# Mutating a minibinder against an ADP-ribosyl cyclase

The target is ADP-ribosyl cyclase/cyclic ADP-ribose hydrolase from Pentapetalae, possibly a single domain of it.

Target sequence: MAVTNTSPSWKFHVFLSFRGVETRNKFTDHLYAAFIRTGLTVFKDDTELQRGQLIAPELLNSIEQSLSSVVILSPDYASSRWCLDELLTILRSRIDFGRFVFPVFYDVDPTDVRHQRGSFAEAFVKHGERFGDDSEKVRMWREALSQVADLSGWSSKARERSI

Starting binder: MTPLERLRAGLEGERQGRFIQGVEVRVPEDDPDPEASRREILEARRRVARVILEMAEEFEREEEEEQ

The two are predicted to dock like this:
Amino acid sequence: MAVTNTSPSWKFHVFLSFRGVETRNKFTDHLYAAFIRTGLTVFKDDTELQRGQLIAPELLNSIEQSLSSVVILSPDYASSRWCLDELLTILRSRIDFGRFVFPVFYDVDPTDVRHQRGSFAEAFVKHGERFGDDSEKVRMWREALSQVADLSGWSSKARERSI
Amino acid sequence: MTPLERLRAGLEGERQGRFIQGVEVRVPEDDPDPEASRREILEARRRVARVILEMAEEFEREEEEEQ
């Protein structure tokens, strides 16, 4: 009984996932503007709009309706459980609906994302304290970071040169 | 190979028949022209990838100039 049409149609070219309170929004803002300037439609996951109002079905719907998700993996990304839950949904949508995922490793080493080291290790100390080190949720988050780190994506470098 | 050259090569070589990043490019079951829809999806993906690539190129150029 296939009542609905189905098809995983999409209405955004890009779902943009990022840690909104991380003050490096200039990069994200420039990337967003570049997408818009080329005529692409973008759902920008603004942490200000997501805080205190987020309902999982609404977030899932937006990700499902996006052809691709661009994930800005920055030093503070994993400190937000909301970003991590969002990543879980993005990776599920990749499998369930054939959506594309473009990781951008901004100011982080992809191997630290893959193995949860550095700032990612620090984030998981706190998550372990709050949710349990061996909880299913924490394991799923770690696996998601490892999966996304295995996808082809652009990696910027630390800004040591600017000293 | 530079990180940018790797990204470009990955974007250019990643279409393997109906698969991208190891996942099948999907079209609706009742799609009247699946090949045309698949091409449209892939073209939309290339537009997204191109923006990311161009921004990466600009970022790396600016870093080289700060030497």

All structures and binding effects here are predictions from modelled interfaces, not measurements.

## Design 1: Pro3→Met

Pro3, in the binder's first helix, has no steady contact with the target. Is the Pro3→Met variant predicted to bind less or more avidly than the starting binder, our initial template?

Prediction: About equally avidly. Met3 only grazes target Phe105, the binder shifts, and its Phe59 leaves target Ser156. The longer side chain apparently finds little to grip, and the template is unchanged.

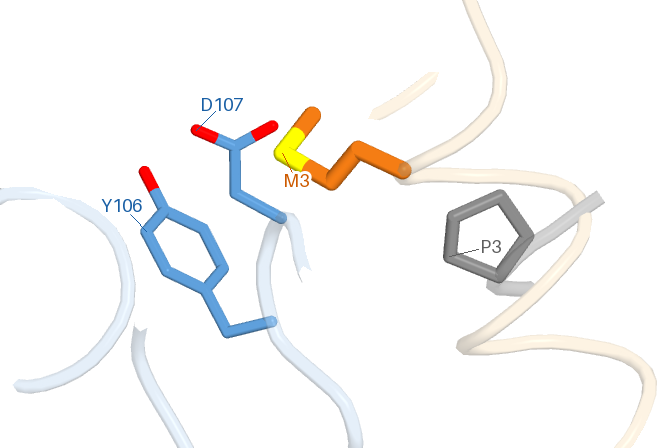
Pro3→Met near target Tyr106 and Asp107, with the old binder overlaid on the new pose, the old side chain gray, the new one orange and target residues blue. Only one of the repeated predictions is pictured each time, with dashes for its possible hydrogen bonds; only those that persist from model to model count as bonds in the text.

## Design 2: Ile52→Arg

Ile52, in the binder's second helix, rests against target Phe35 and Phe102. If we introduce Ile52→Arg, should we expect the binder to improve?

Prediction: No, expect a steep decline. The variant cannot be placed reliably on the target, so its contacts are unknown. Burying a long, charged side chain in this hydrophobic patch is probably costly. Ile52 stays.

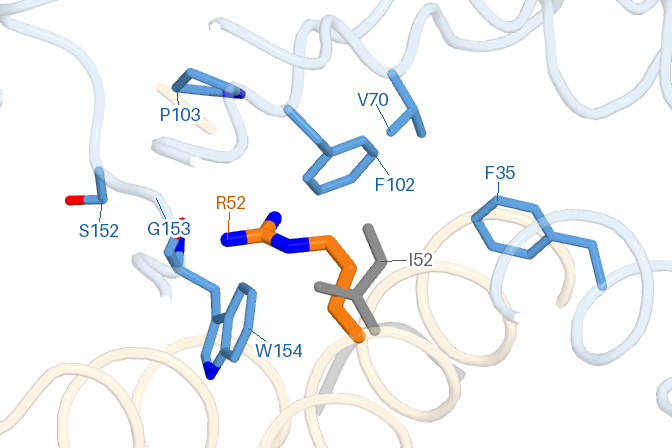
Ile52→Arg, with target residues including Phe35, Val70 and Phe102.

## Design 3: Ile20→Val/Arg26→Ile

In the binder's loop, Ile20 lies against target Phe100, and Arg26 hydrogen-bonds to the backbone of target Ile95 and Asp96. Is Ile20→Val/Arg26→Ile predicted to bind more strongly than the template?

Prediction: No, about the same. Val20 still meets target Phe100, Ile26 settles against target Phe97 and Gly98, and binder Leu7 loses its packing. Nonpolar contact may offset the lost hydrogen bonds, though the mutations' effects cannot be separated. Neither is kept.

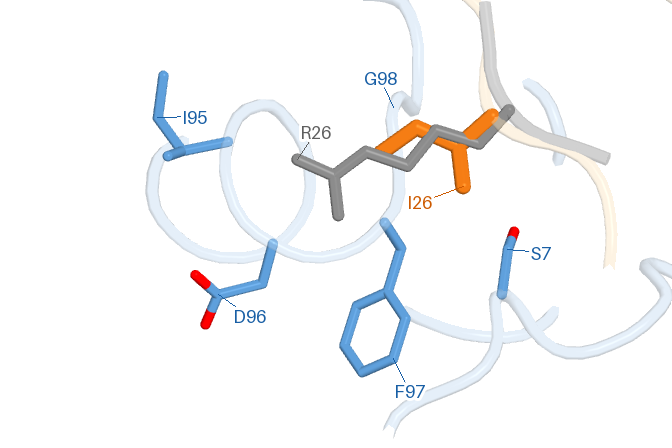
Arg26→Ile beside target Ile95, Asp96, Phe97 and Gly98.

## Design 4: Arg26→Val/Glu64→Gln

Binder Arg26 bonds to the target backbone at Ile95 and Asp96, while Glu64, late in the second helix, brushes target Arg161. Should we expect Arg26→Val/Glu64→Gln to bind less or more avidly than the template?

Prediction: Less avidly. Val26 meets target Phe97 and Gly98, but the binder moves: its Ile41 and Val48 gain contacts while Leu7 and Ile20 lose theirs. The lost hydrogen bonds or the removal of a negative charge near target Arg161 could contribute. Both mutations are dropped.

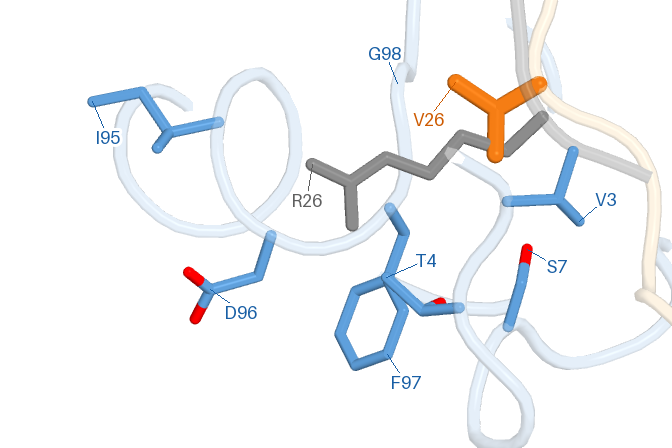
Arg26→Val, with the target stretch from Ile95 to Gly98.

## Design 5: Leu7→Phe

Leu7, in the binder's first helix, sits against target Gly153 and Trp154. If we introduce Leu7→Phe, should we expect the binder to improve?

Prediction: Yes, improvement expected. Phe7 keeps the same partners, and binder Met55 gains contact with target Ala34. A flat ring plausibly covers the glycine backbone and neighbouring tryptophan better than leucine does. This design becomes the template.

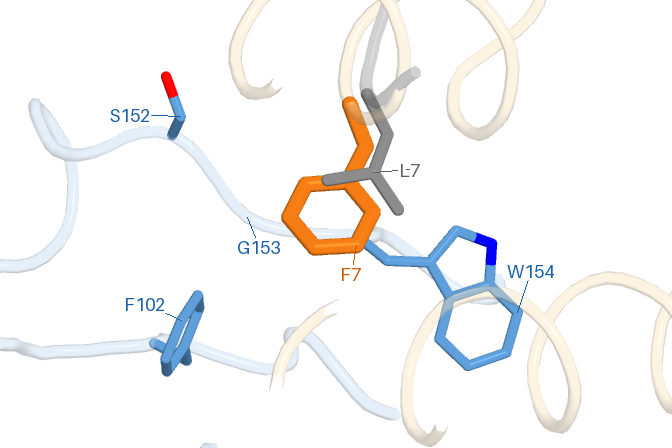
Leu7→Phe beside target Phe102, Ser152, Gly153 and Trp154.

## Design 6: Leu4→Met/Val48→Ile

Binder Leu4, in the first helix, skims target Trp154, while Val48, in the second, nestles among target Val14, Phe35 and Phe102. Is Leu4→Met/Val48→Ile a stronger predicted binder than the template?

Prediction: No, weaker. Met4 remains peripheral, and Ile48 additionally reaches target His13 and Leu40, but binder Phe7 and Phe59 come away from target Trp154. Extra bulk at position 48 may disturb how the helices sit, although neither mutation is tested alone. The template stands.

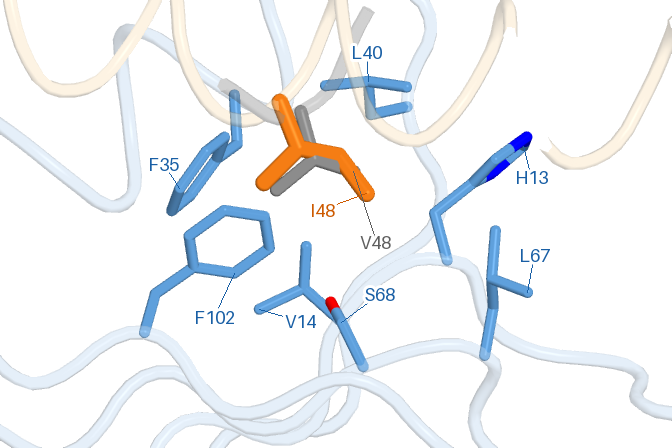
Val48→Ile among target His13, Val14, Phe35, Leu40 and Phe102.

## Design 7: Glu14→Ile

Glu14, in the binder's first helix, makes only glancing contact with target Ser152. Is the Glu14→Ile variant expected to bind less or more avidly than the template?

Prediction: Less avidly. Ile14 finds no lasting partner and the binder shifts, separating its Phe7, Ile20 and Arg45 from target Gly153, Phe100 and Phe102, respectively. Glutamate may help indirectly, perhaps because it suits a helix better than β-branched isoleucine. Glu14 stays.

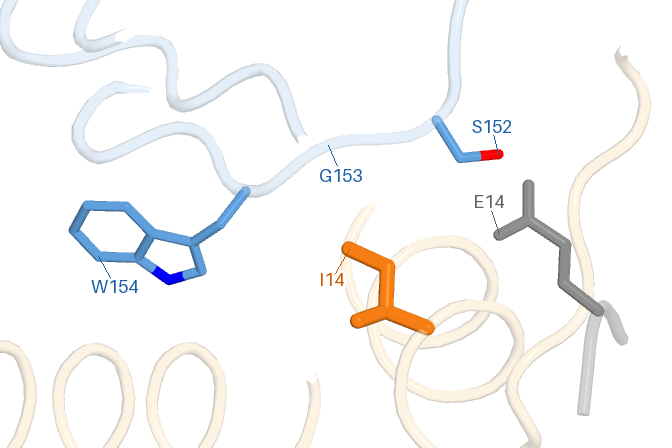
Glu14→Ile near target Ser152, Gly153 and Trp154, with the old binder overlaid on the new pose.

## Design 8: Gln21→Trp

Gln21, in the binder's loop, hydrogen-bonds through its backbone to target Arg94 and leans on target Leu151. If we introduce Gln21→Trp, should we expect an improvement?

Prediction: No, expect a decline. Trp21 gives up those interactions to lie against target Phe102 and Ser152. Binder Phe7 also loses target Trp154, and binder Ile20 loses target Phe100. Accommodating the large ring probably pulls the loop off its anchor, and the mutation is discarded.

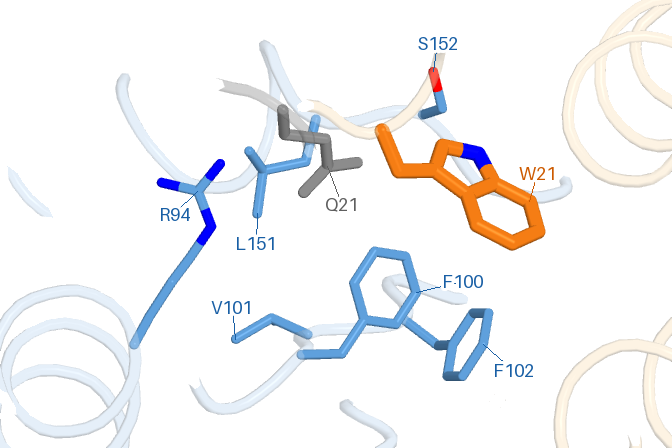
Gln21→Trp, with target Arg94, Phe102, Leu151 and Ser152.

## Design 9: Leu4→Phe/Ile20→Phe

Binder Leu4 lightly touches target Trp154, and Ile20 in the binder's loop contacts target Phe100. Is Leu4→Phe/Ile20→Phe predicted to be a stronger binder than the template?

Prediction: No, weaker. Phe4 gains no real contact, Phe20 switches to target Phe102, and binder Glu60 loses its hydrogen bond to target Trp154. Either new ring could be unsettling the existing fit. Neither is carried forward.

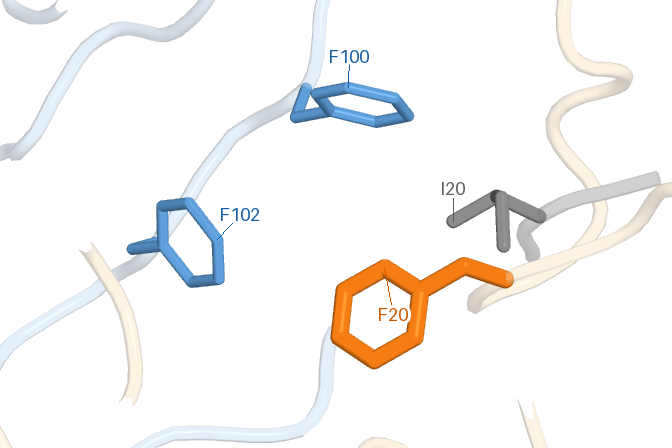
Ile20→Phe beside target Phe100 and Phe102.

## Design 10: Gln21→Ser

Binder Gln21 touches target Leu151 and uses its own backbone to bond with target Arg94. Should we expect Gln21→Ser to bind less or more avidly than the template?

Prediction: About equally avidly. Ser21 loses the packing but preserves the hydrogen bond, and binder Leu11 gains contact with target Phe102. Taken with the tryptophan result, this suggests that the backbone bond matters more than side-chain packing here. The template keeps Gln21.

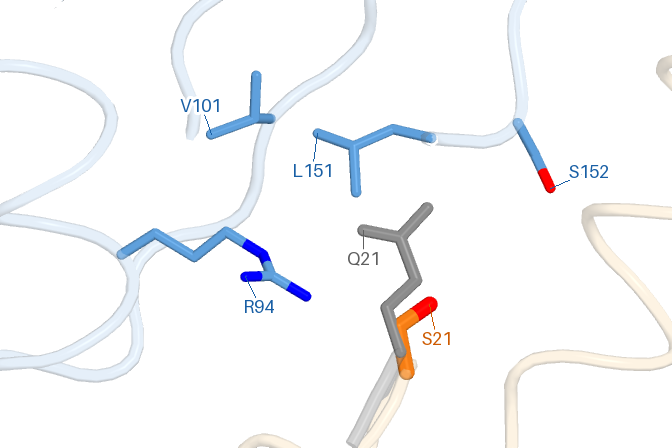
Gln21→Ser near target Arg94, Val101, Leu151 and Ser152.

## Design 11: Ile52→Tyr

In the current template, binder Ile52 fits against target Phe35, Val70 and Phe102. If we introduce Ile52→Tyr, should we expect the binder to improve?

Prediction: No, expect a decline. Tyr52 lies along target Phe102, Pro103, Val104 and Trp154, hydrogen-bonding to the target backbone at Pro103 and Trp154. However, it abandons target Phe35 and Val70, and binder Phe7 moves off target Gly153 and Trp154. The new bonds apparently cannot repay the disrupted hydrophobic fit, so Ile52 remains.

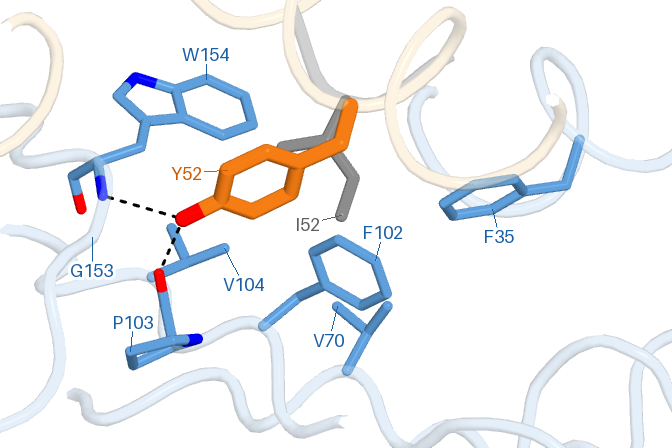
Ile52→Tyr among target Phe35, Val70, Phe102, Pro103 and Trp154.

## Design 12: Phe7→Tyr

Binder Phe7 covers target Gly153 and Trp154. Is the Phe7→Tyr variant expected to be a stronger binder than the template?

Prediction: No, roughly equivalent. Tyr7 holds those contacts and also meets target Ser152. The aromatic ring seems to be the useful feature, with the hydroxyl adding little. Phe7 is retained.

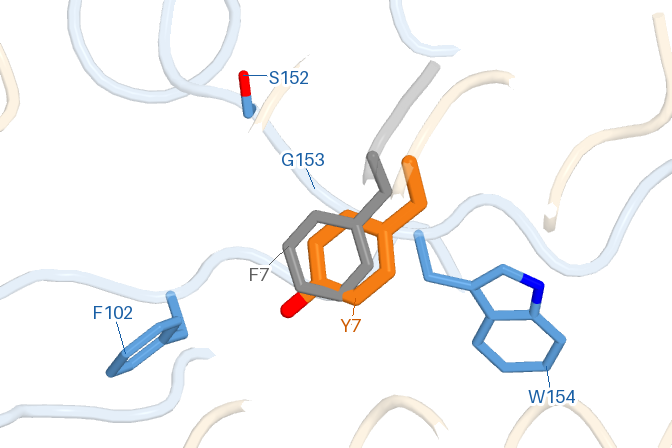
Phe7→Tyr beside target Ser152, Gly153 and Trp154.

## Design 13: Pro3→Tyr/Val51→Phe

Binder Pro3 now rests on target Ser155, while Val51, in the second helix, contacts target Ala34, Phe35 and Thr38. Is Pro3→Tyr/Val51→Phe predicted to bind less or more avidly than the template?

Prediction: Far less avidly. Tyr3 reaches target Phe105, Pro110 and Gly153 and bonds to the backbone of target Ala149, while Phe51 adds target Leu40. Meanwhile, binder Phe7 loses target Gly153, and binder Ile41 loses target Trp10 and Phe100. One or both rings may wedge established contacts apart. Both are rejected.

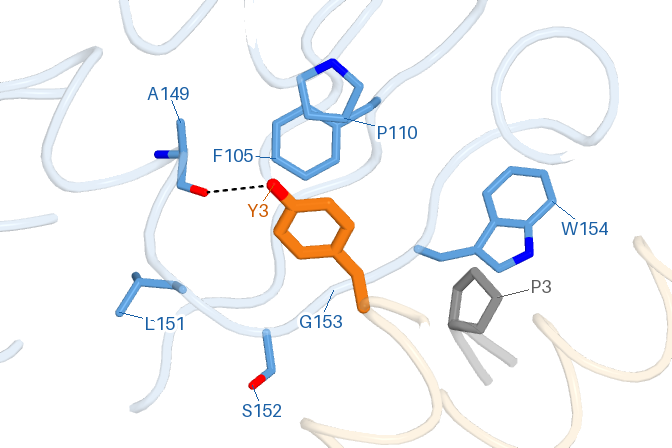
Pro3→Tyr near target Phe105, Pro110, Ala149 and Gly153, with the old binder overlaid on the new pose.

## Design 14: Leu4→Ala/Gly13→Leu

In the binder's first helix, Leu4 just reaches target Trp154, and Gly13 has no consistent target contact. If we introduce Leu4→Ala/Gly13→Leu, should we expect an improvement?

Prediction: Yes, improvement expected. Ala4 still only grazes target Trp154 and Leu13 finds no steady partner, so contacts do not explain the gain. Replacing flexible glycine may stabilize the helix, but neither mutation can be credited alone. Both join Phe7 in the new template.

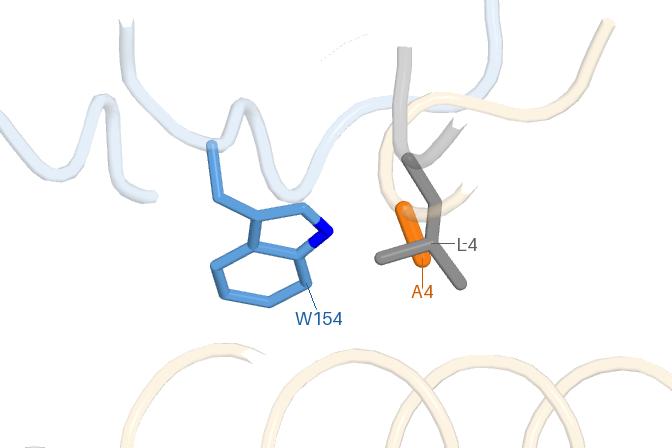
Leu4→Ala beside target Trp154.

## Design 15: Asp30→Leu

Asp30, in the binder's loop, makes no sustained contact with the target. Is Asp30→Leu predicted to bind more strongly than the template?

Prediction: No, much more weakly. Leu30 also lacks a partner, yet the binder shifts. Its Ile20 leaves target Phe100, and its Gln21 and Arg26 lose hydrogen bonds to target Arg94 and Ile95, respectively. Aspartate often stabilizes turns and may help hold this loop in shape. Asp30 stays.

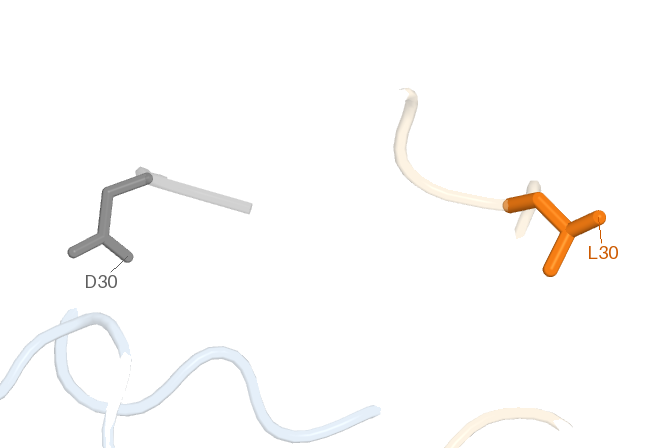
Asp30→Leu, with the old binder overlaid on the new pose and no target residue near enough to draw.

## Design 16: Glu40→Arg

Glu40, in the binder's second helix, brushes target Trp10. Should we expect the Glu40→Arg variant to bind less or more avidly than the template?

Prediction: About equally avidly. Arg40 makes the same marginal contact, suggesting that the sign of the charge matters little at this edge of the interface. The template is unchanged.

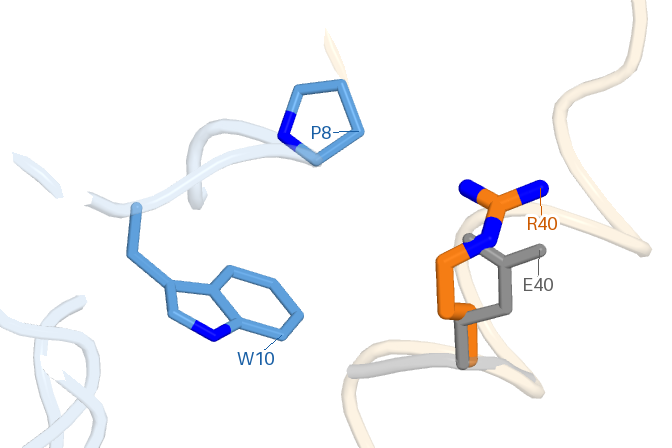
Glu40→Arg near target Pro8 and Trp10.

## Design 17: Ile20→Lys/Gln21→Asn

Binder Ile20 contacts target Phe100. Its neighbour Gln21 touches target Leu151 and hydrogen-bonds to target Arg94 and the backbone of target Val101. If we introduce Ile20→Lys/Gln21→Asn, should we expect the binder to improve?

Prediction: No, expect no meaningful change. Lys20 has no steady partner. Asn21 keeps target Arg94 and Leu151, and bonds to the target backbone at Asp150 instead of Val101. The loop may tolerate lost packing while it remains anchored. Neither mutation is adopted.

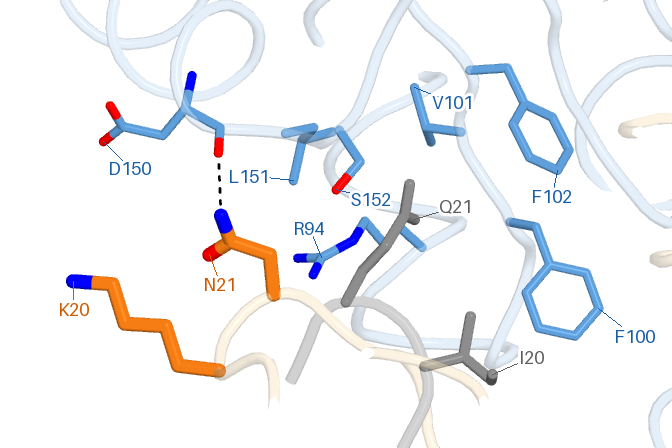
Ile20→Lys/Gln21→Asn, with target Arg94, Phe100, Val101, Asp150 and Leu151.

## Design 18: Glu14→Ile/Ile20→Lys

Binder Glu14 skims target Ser152, and binder Ile20 lies against target Phe100. Is Glu14→Ile/Ile20→Lys a stronger predicted binder than the template?

Prediction: No, far weaker. Neither new residue holds a target contact, and the binder moves. Its Phe19 and Gln21 reach target Phe100, but its Phe7, Ile41 and Arg45 lose target Trp154, Phe100 and Phe102, respectively. Glu14→Ile is unfavorable alone in design 7 and probably contributes, perhaps compounded by Lys20. The template is retained.

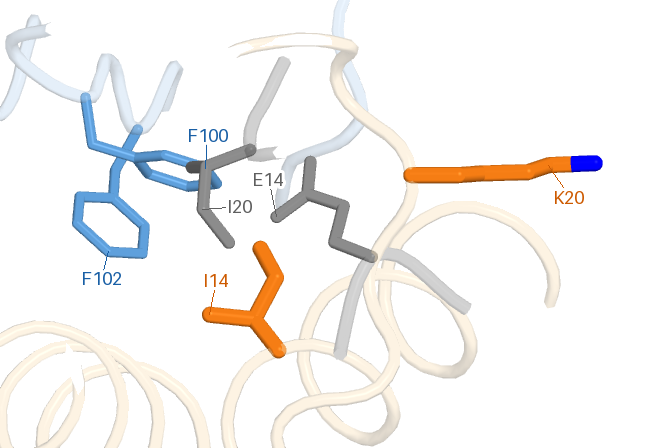
Glu14→Ile/Ile20→Lys near target Phe100 and Phe102, with the old binder overlaid on the new pose.

## What this target wants from a binder

The best overall is design 14, carrying Leu4→Ala/Leu7→Phe/Gly13→Leu. It is predicted to bind far better than the starting binder, and its interface is modelled with confidence.

Final binder: MTPAERFRAGLELERQGRFIQGVEVRVPEDDPDPEASRREILEARRRVARVILEMAEEFEREEEEEQ

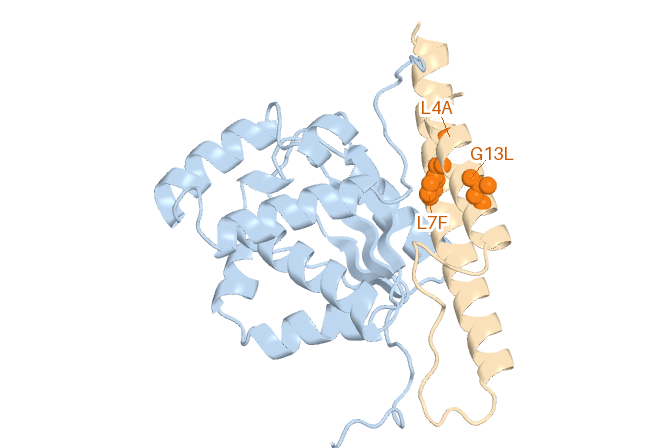
The whole final complex, with the target pale blue, the binder pale orange and the side chains changed by Leu4→Ala/Leu7→Phe/Gly13→Leu as orange spheres.

The predictions favor a closely fitting hydrophobic face on the binder's second helix. Its Val48, Val51 and Ile52 gather around target Phe35, with Val48 and Ile52 also meeting target Phe102. Compact aliphatic side chains appear to suit this centre. On either side, binder Ile41 and Arg45 lie against target Phe100, binder Met55 lines the target helix from Phe27 to Ala34, and binder Phe59 and Glu60 engage target Trp154, though no alternatives to these flanking residues are tested.

In the binder's first helix, the predictions favor phenylalanine or tyrosine at position 7, over target Gly153 and Trp154, along with Ala4 and Leu13 as a pair. In its loop, they favor a modest polar residue at position 21 that preserves the backbone hydrogen bond to target Arg94. Binder position 40 accepts either charge, while positions 20 and 26 tolerate change in some combinations only.

The predictions argue against arginine or tyrosine at binder position 52, tryptophan at 21 and, less certainly, added bulk at 48 or 51. They also favor keeping binder Glu14 and Asp30 over the hydrophobic replacements tried, even though both lie largely clear of the target.